Engineer: The target is prolyl aminopeptidase from Actinomycetes, with this sequence: MTDYPSAPAGPLAVGNDPATGRVDAGDIGIAYTESGSGEPLVLLHGGESGRIQYDVFRPLLGDGIRAIAYDQRDTGDSTNPDAPYDLEDLARDCAALIRGLGYERAHVFGASFGGLVALQLAISVPEVVRTLSVGATVARVAFVPGSVTGDIVDLPPDRRARKMLDFVLTPEGRASEQLVAETMAVLVHRPAAQDARRLDAVRGVDLTDRLSAITAPTLLVYGGDDPAARPDVGRGIADAIPGARLEVIPRVRHGITLEGKDITARLVREHVLAHPHDDVRTTTGSK

The starting binder is: SRSERLIEFLVAVKAAIARGETLSVPPDKAEEHRKKIVRNNGEGSKKYLKELLELAEEYERKRR

In silico complex, binder last:
Amino acid sequence: MTDYPSAPAGPLAVGNDPATGRVDAGDIGIAYTESGSGEPLVLLHGGESGRIQYDVFRPLLGDGIRAIAYDQRDTGDSTNPDAPYDLEDLARDCAALIRGLGYERAHVFGASFGGLVALQLAISVPEVVRTLSVGATVARVAFVPGSVTGDIVDLPPDRRARKMLDFVLTPEGRASEQLVAETMAVLVHRPAAQDARRLDAVRGVDLTDRLSAITAPTLLVYGGDDPAARPDVGRGIADAIPGARLEVIPRVRHGITLEGKDITARLVREHVLAHPHDDVRTTTGSK
Amino acid sequence: SRSERLIEFLVAVKAAIARGETLSVPPDKAEEHRKKIVRNNGEGSKKYLKELLELAEEYERKRR
Repeated sequence: MTDYPSAPAGPLAVGNDPATGRVDAGDIGIAYTESGSGEPLVLLHGGESGRIQYDVFRPLLGDGIRAIAYDQRDTGDSTNPDAPYDLEDLARDCAALIRGLGYERAHVFGASFGGLVALQLAISVPEVVRTLSVGATVARVAFVPGSVTGDIVDLPPDRRARKMLDFVLTPEGRASEQLVAETMAVLVHRPAAQDARRLDAVRGVDLTDRLSAITAPTLLVYGGDDPAARPDVGRGIADAIPGARLEVIPRVRHGITLEGKDITARLVREHVLAHPHDDVRTTTGSK
Repeated sequence: SRSERLIEFLVAVKAAIARGETLSVPPDKAEEHRKKIVRNNGEGSKKYLKELLELAEEYERKRR
């Protein structure tokens, strides 16, 4: 699908014709890709990816949403100093993107690593979050066997990619050449120093006691077969966030934006459109 | 299976790129096709998948 209804002020993207842009925010330059028009939805990628993770996902969000996927520090085309940072810095980057695009508030979706960043954003800078959606994520990071980070941190690139493929896809999904190619396309390699800074930013993070401070309407989306971010983890987060709801996708593992992309996109779209910005118009005032 | 051959090929591509090495099939060409698979829809995506599978078969033949 390449056609998309024109935005009121002119399209930045049309259907599968994404546009790219950049927001400079102090010492970092944030690269993003966007498509569609309407409610601004910012998409936060996982630890082993970049904004490319959302290339297959953005089109599924449909009419009425301006979907914006950005590259976090040390990923893709974004630039940042060669210096340590923490989870709060990553959340401030997302807030800077939202503000740099001219919005006071935006909808936010994050998966895995990006879900943790989105949780931190909703805690630290609640004023920029219109709604929160997270999936395949944890509130407490532990580098232990069975966790994504714990199982990959010391692996060479080839074994790391193979391990991530196992986390992301069900056995049925691994039998699909299309899904395998899509999954491998969004798993990106980074130089060791950049990879280490990202892992260090989340090492030892525990947001569990801060989740109750989140006031944004919250949706959680988890794969029923996720071996690392299990549905009971999502239930714990949902129980701690006032008014949050949990959706579990049967027969999906960690890859909620890949193997689970159709259902996840539908759930996120419904959540976003249930909480529109003021003055978002879908018609010119006709009855 | 064909999906397992594709996995073996793509894992080898990632390792080669990480090491700055080449393979019997150019790793940059495989990377370009992978990106096109996710940036295109329908028939375009299928076209690039078919081309990627052909590279994977070529890699397997030359590896023997």

None of these binders has been made or tested; all structures and binding effects are predictions.

The binder's Val38, in helix 2, rests against target Ile52, Asp55, Val56, Glu182 and Ala185. With histidine in its place, should we expect improvement?

Analyst: No, expect a decline. His38 hydrogen-bonds to the backbone of target Ile52 but loses Val56 and Glu182. The site probably suits a compact side chain better than a ring.

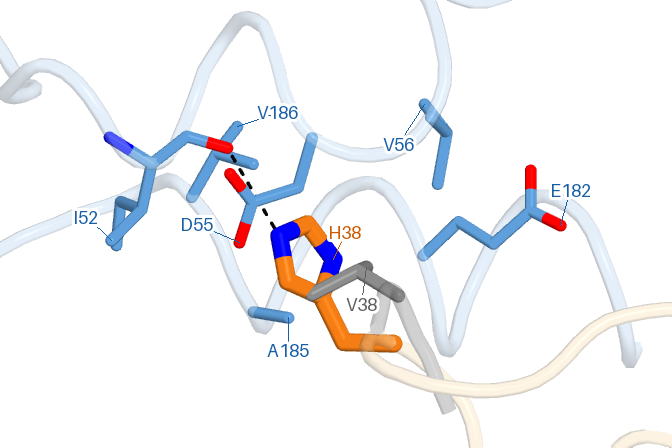
Histidine (orange) in place of binder Val38 (gray), with target residues including Ile52, Asp55 and Val56 in blue. Here and below, any dashes link polar atoms that lie close in one sampled model; the discussion ignores those that don't recur across predictions.

Engineer: Binder Arg39 only grazes target Asp55, and the loop residue Asn41 has no consistent partner. With lysine in place of Arg39 and proline in place of Asn41, is the binder stronger or weaker?

Analyst: Stronger, by prediction, and this becomes the baseline. Lys39 forms a salt bridge with target Asp55 and Pro41 meets Val56, although binder Ile37 leaves target Ala181. Proline may also stiffen the loop, but either mutation could supply the gain.

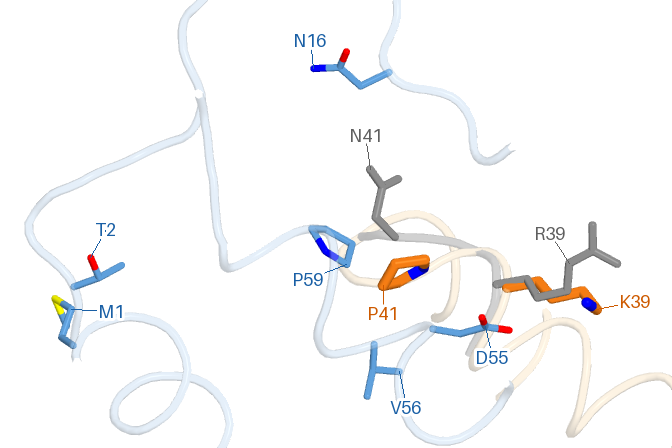
Lysine and proline in place of binder Arg39 and Asn41, near target Asp55 and Val56.

Engineer: Binder Leu6 touches target Glu177 and Val180, while Val38 keeps its site around target Ile52. Should methionine in place of Leu6, with tryptophan in place of Val38, be avoided?

Analyst: Yes, predicted binding drops sharply. The mutant has no reliable placement on the target. Tryptophan may overcrowd the site where histidine also fares poorly, though methionine could contribute.

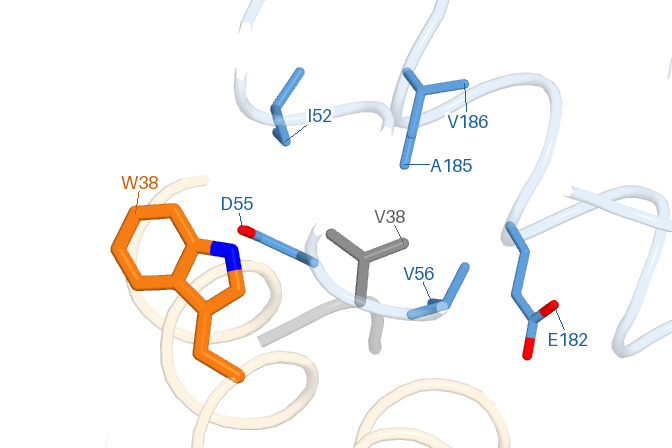
Tryptophan in place of binder Val38, overlaid on the baseline pose near target Ile52, Val56 and Ala185.

Engineer: In binder helix 3, Leu49 touches target Glu177 and Gln178, and Leu53 touches Glu177. Is the mutant with valine in place of Leu49 and tyrosine in place of Leu53 poorer than the baseline?

Analyst: No, it is predicted to bind better, and both mutations stay. Val49 keeps those partners and adds target Ala181, while Tyr53 only brushes Glu177. Binder Glu4 gains a salt bridge to target Arg162, and binder Arg34 loses target Met184. The helices may settle differently, but neither mutation can be credited alone.

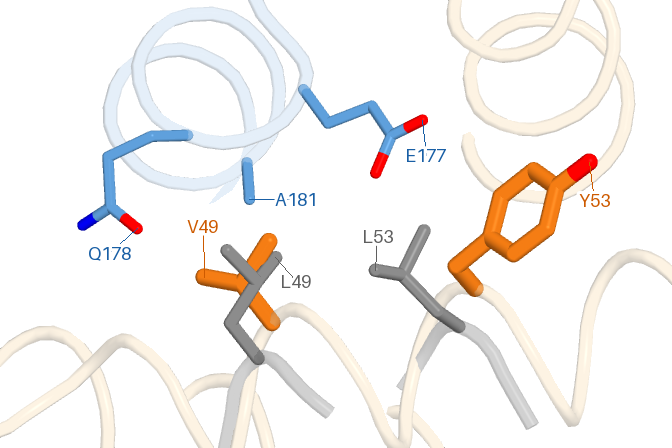
Valine and tyrosine in place of binder Leu49 and Leu53, beside target Glu177, Gln178 and Ala181.

Engineer: Given those contacts, does tyrosine in place of binder Glu4, with tryptophan in place of Val49, raise, lower or preserve binding?

Analyst: It lowers predicted binding greatly, leaving no dependable bound arrangement. Losing the salt bridge to target Arg162, adding bulk near Gln178, or both could be responsible.

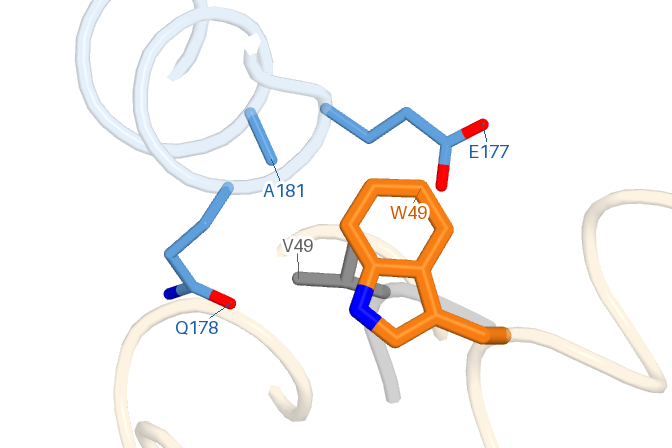
Tryptophan in place of binder Val49, beside target Glu177, Gln178 and Ala181.

Engineer: At the same binder positions, if we introduce lysine in place of Glu4 and leucine in place of Val49, should we expect improvement?

Analyst: No, expect a steep decline, with the binder's position uncertain. Earlier designs accommodate Leu49, so repulsion between Lys4 and target Arg162 is a plausible cause, though the lysine is not examined alone.

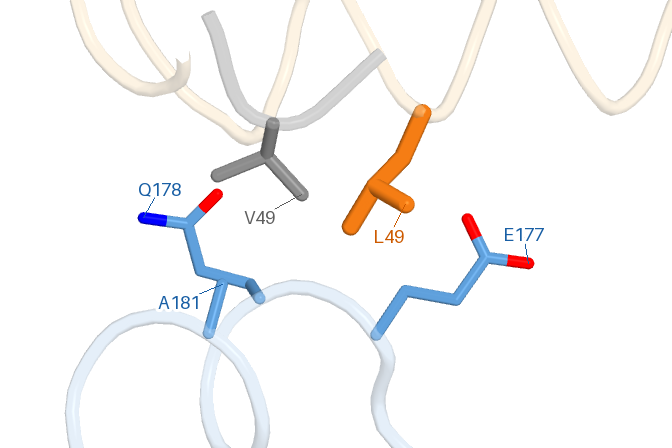
Leucine in place of binder Val49, overlaid on the baseline pose near target Glu177, Gln178 and Ala181.

Engineer: Binder Leu10 lies against target Met184, and binder Tyr53 skims target Glu177. Would serine in place of Leu10 and phenylalanine in place of Tyr53 make a stronger or weaker binder?

Analyst: Weaker, as modelled. Ser10 still touches Met184 and Phe53 rests on Glu177, but binder Arg2, Ser3 and Leu6 lose some packing. Small, polar serine probably covers methionine less well, although phenylalanine may share the blame.

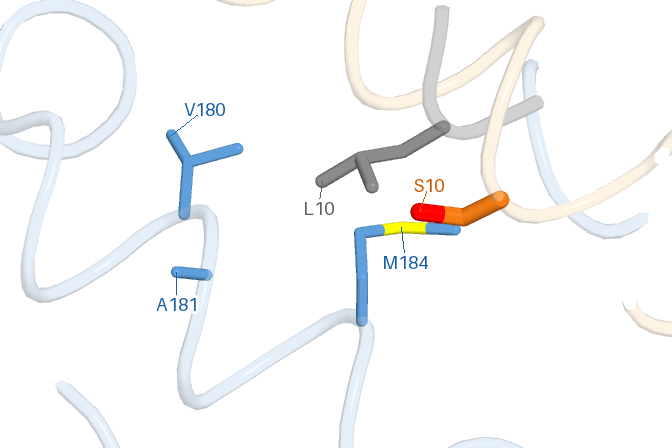
Serine in place of binder Leu10, near target Val180, Ala181 and Met184.

Engineer: Binder Arg34 contacts target Ala185 and hydrogen-bonds to its backbone. Should isoleucine in place of Arg34 be avoided?

Analyst: Yes, computed binding falls a long way, and no trustworthy complex emerges. Isoleucine's side chain cannot make that hydrogen bond and has a different shape, but there are no contacts to establish the cause.

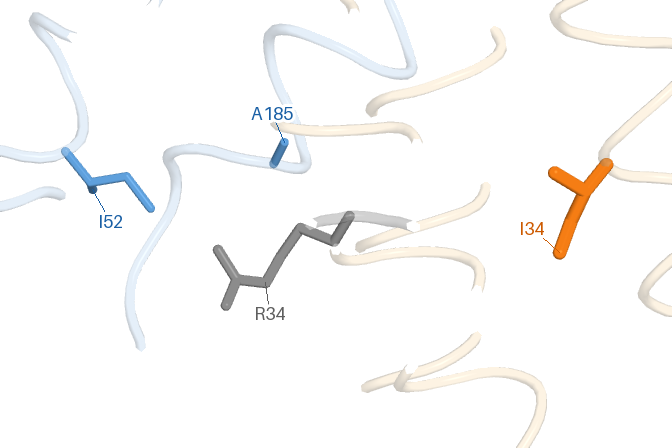
Isoleucine in place of binder Arg34, overlaid on the baseline pose near target Ile52 and Ala185.

Engineer: With leucine in place of that same Arg34, is the mutant a poorer binder than the baseline?

Analyst: No, it is predicted to be better, and becomes the baseline. Leu34 nestles against target Ala181, Met184 and Ala185, while binder Ile37, Val38 and Lys39 regain target Ala181, Val56 and Asp55, respectively. The hydrogen bond thus appears dispensable. Leucine probably fits this nonpolar patch where isoleucine, branching nearer the backbone, does not.

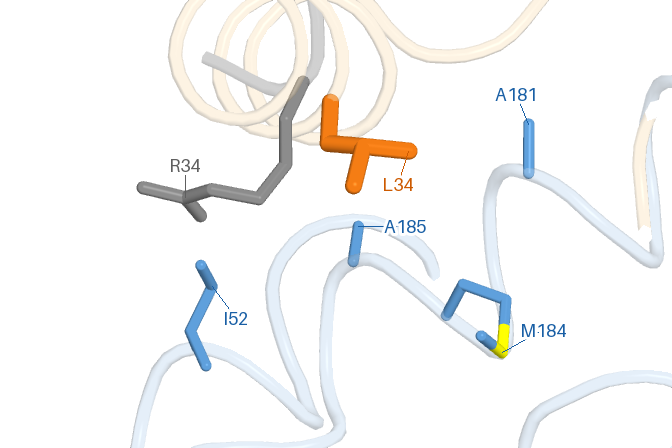
Leucine in place of binder Arg34, beside target Ala181, Met184 and Ala185.

Engineer: In binder helix 1, Ser3 hydrogen-bonds to the backbone of target Arg174 and touches Ala175. Does phenylalanine in place of Ser3 raise, lower or preserve binding?

Analyst: It lowers predicted binding. The ring reaches target Arg174, Ala175, Glu177 and Val180, but the hydrogen bond disappears, as does binder Arg2's salt bridge to Glu177. The wider contact apparently cannot repay those polar losses.

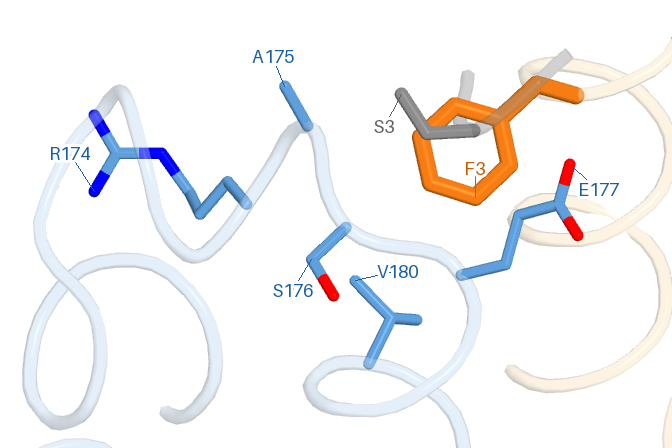
Phenylalanine in place of binder Ser3, near target Arg174, Ala175, Glu177 and Val180.

Engineer: Binder Val11 sits against target Asp158 and Arg162. If we introduce alanine in its place, should the binder improve?

Analyst: No, expect no meaningful change, so the baseline keeps valine. Ala11 retains both partners, and binder Lys14 picks up target Ala161. Valine's extra bulk seems unnecessary here.

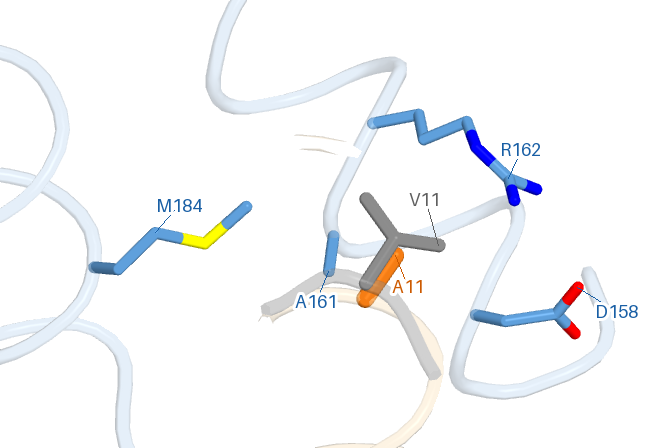
Alanine in place of binder Val11, near target Asp158, Ala161 and Arg162.

Engineer: Binder Leu6 still touches target Glu177 and Val180. Would arginine in place of Leu6 give a stronger or weaker binder?

Analyst: Much weaker, by prediction. Arg6 forms a salt bridge with Glu177 but loses Val180, and binder Ser3 lets go of target Arg174 and Ala175. Leucine's nonpolar packing probably helps seat this end of the helix.

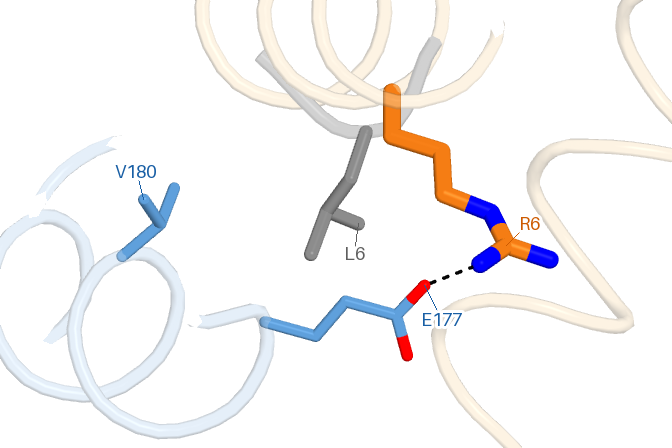
Arginine in place of binder Leu6, beside target Glu177 and Val180.

Engineer: Binder Arg2 has a salt bridge to target Glu177, while binder Glu8 hardly reaches target Arg162. Should lysine in place of Arg2, with aspartate in place of Glu8, be avoided?

Analyst: Not necessarily; the predicted effect is neutral, and the baseline stands. Lys2 touches Glu177 without the salt bridge, while Asp8 forms one with Arg162. The gain may offset the loss.

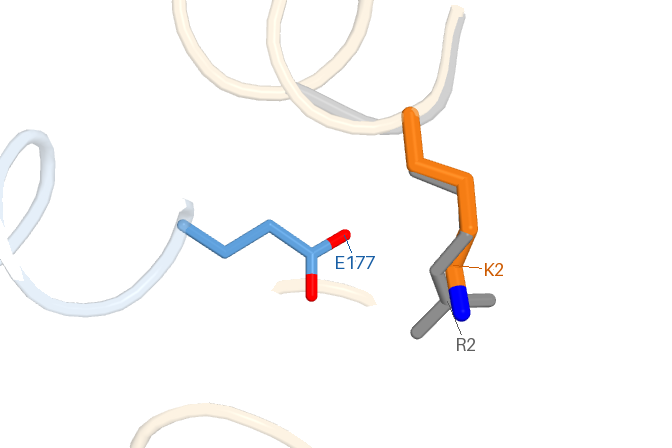
Lysine in place of binder Arg2, beside target Glu177.

Engineer: Binder Ile7 contacts target Leu165 and Val180, and binder Ala18 contacts target Pro157 and His189. Is the mutant with methionine in place of Ile7 and leucine in place of Ala18 poorer than the baseline?

Analyst: Yes, it is expected to bind far more poorly, and where it sits is unclear. Either longer side chain might keep helix 1 from lying close to the target.

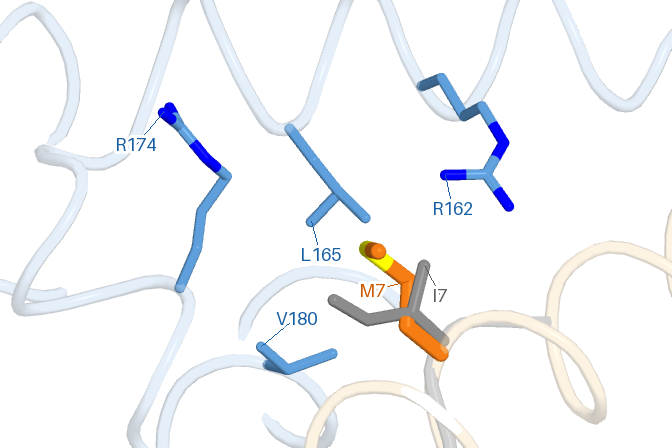
Methionine in place of binder Ile7, near target Leu165 and Val180.

Engineer: Binder Ser45 hydrogen-bonds to target Gln178. Does threonine in place of Ser45, with valine in place of that same Ile7, raise, lower or preserve binding?

Analyst: It lowers modelled binding severely, with no convincing docked position. Valine may underfill the space by target Leu165, or threonine's added methyl may disturb the hydrogen bond; their effects cannot be separated.

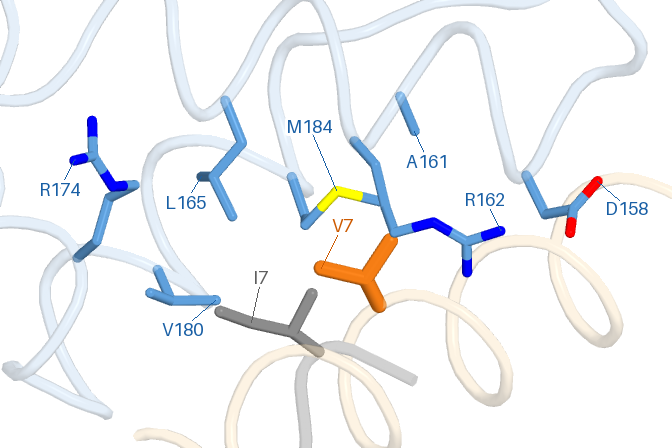
Valine in place of binder Ile7, near target Leu165, Val180 and Met184.

Engineer: Which design is best overall?

Analyst: The one carrying Leu34, Lys39, Pro41, Val49 and Tyr53. It is predicted to bind far better than the start, with a confidently modelled interface. Its sequence is: SRSERLIEFLVAVKAAIARGETLSVPPDKAEEHLKKIVKNPGEGSKKYVKELYELAEEYERKRR

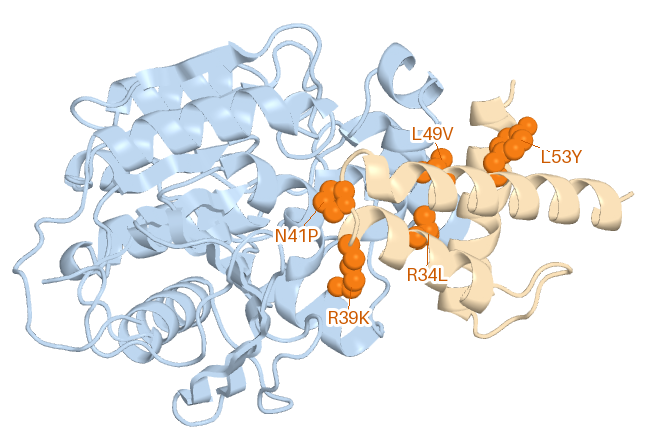
The final complex, with the target pale blue, the binder pale orange and side chains that differ from the start as orange spheres.

Engineer: What does this target want from a binder?

Analyst: The predictions favor closely fitted aliphatic side chains at the center. In binder helix 1, Leu6, Ile7 and Leu10 cover the target's Leu165, Val180 and Met184. In helix 2, Leu34 covers target Ala181, Met184 and Ala185, and compact Val38 fits beside target Ile52 and Val56.

Around that center they favor matched polar groups: binder Ser3 and Lys14 bond to the target backbone, Ser45 to target Gln178, and Arg2, Arg19 and Lys39 pair with target Glu177, Asp158 and Asp55, respectively. Binder Lys39 with Pro41, and Val49 with Tyr53, are supported only as pairs, and Tyr53 has no steady final contact. Position 11 tolerates alanine.

The predictions argue against rings at binder positions 3 and 38, arginine at 6 and isoleucine at 34. Paired mutations also suggest caution in replacing Glu4 or Ile7, shrinking Leu10, or enlarging positions 18, 45 and 49. A new hydrogen bond or salt bridge is not favored here when it costs the nonpolar fit of Val38 or Leu6.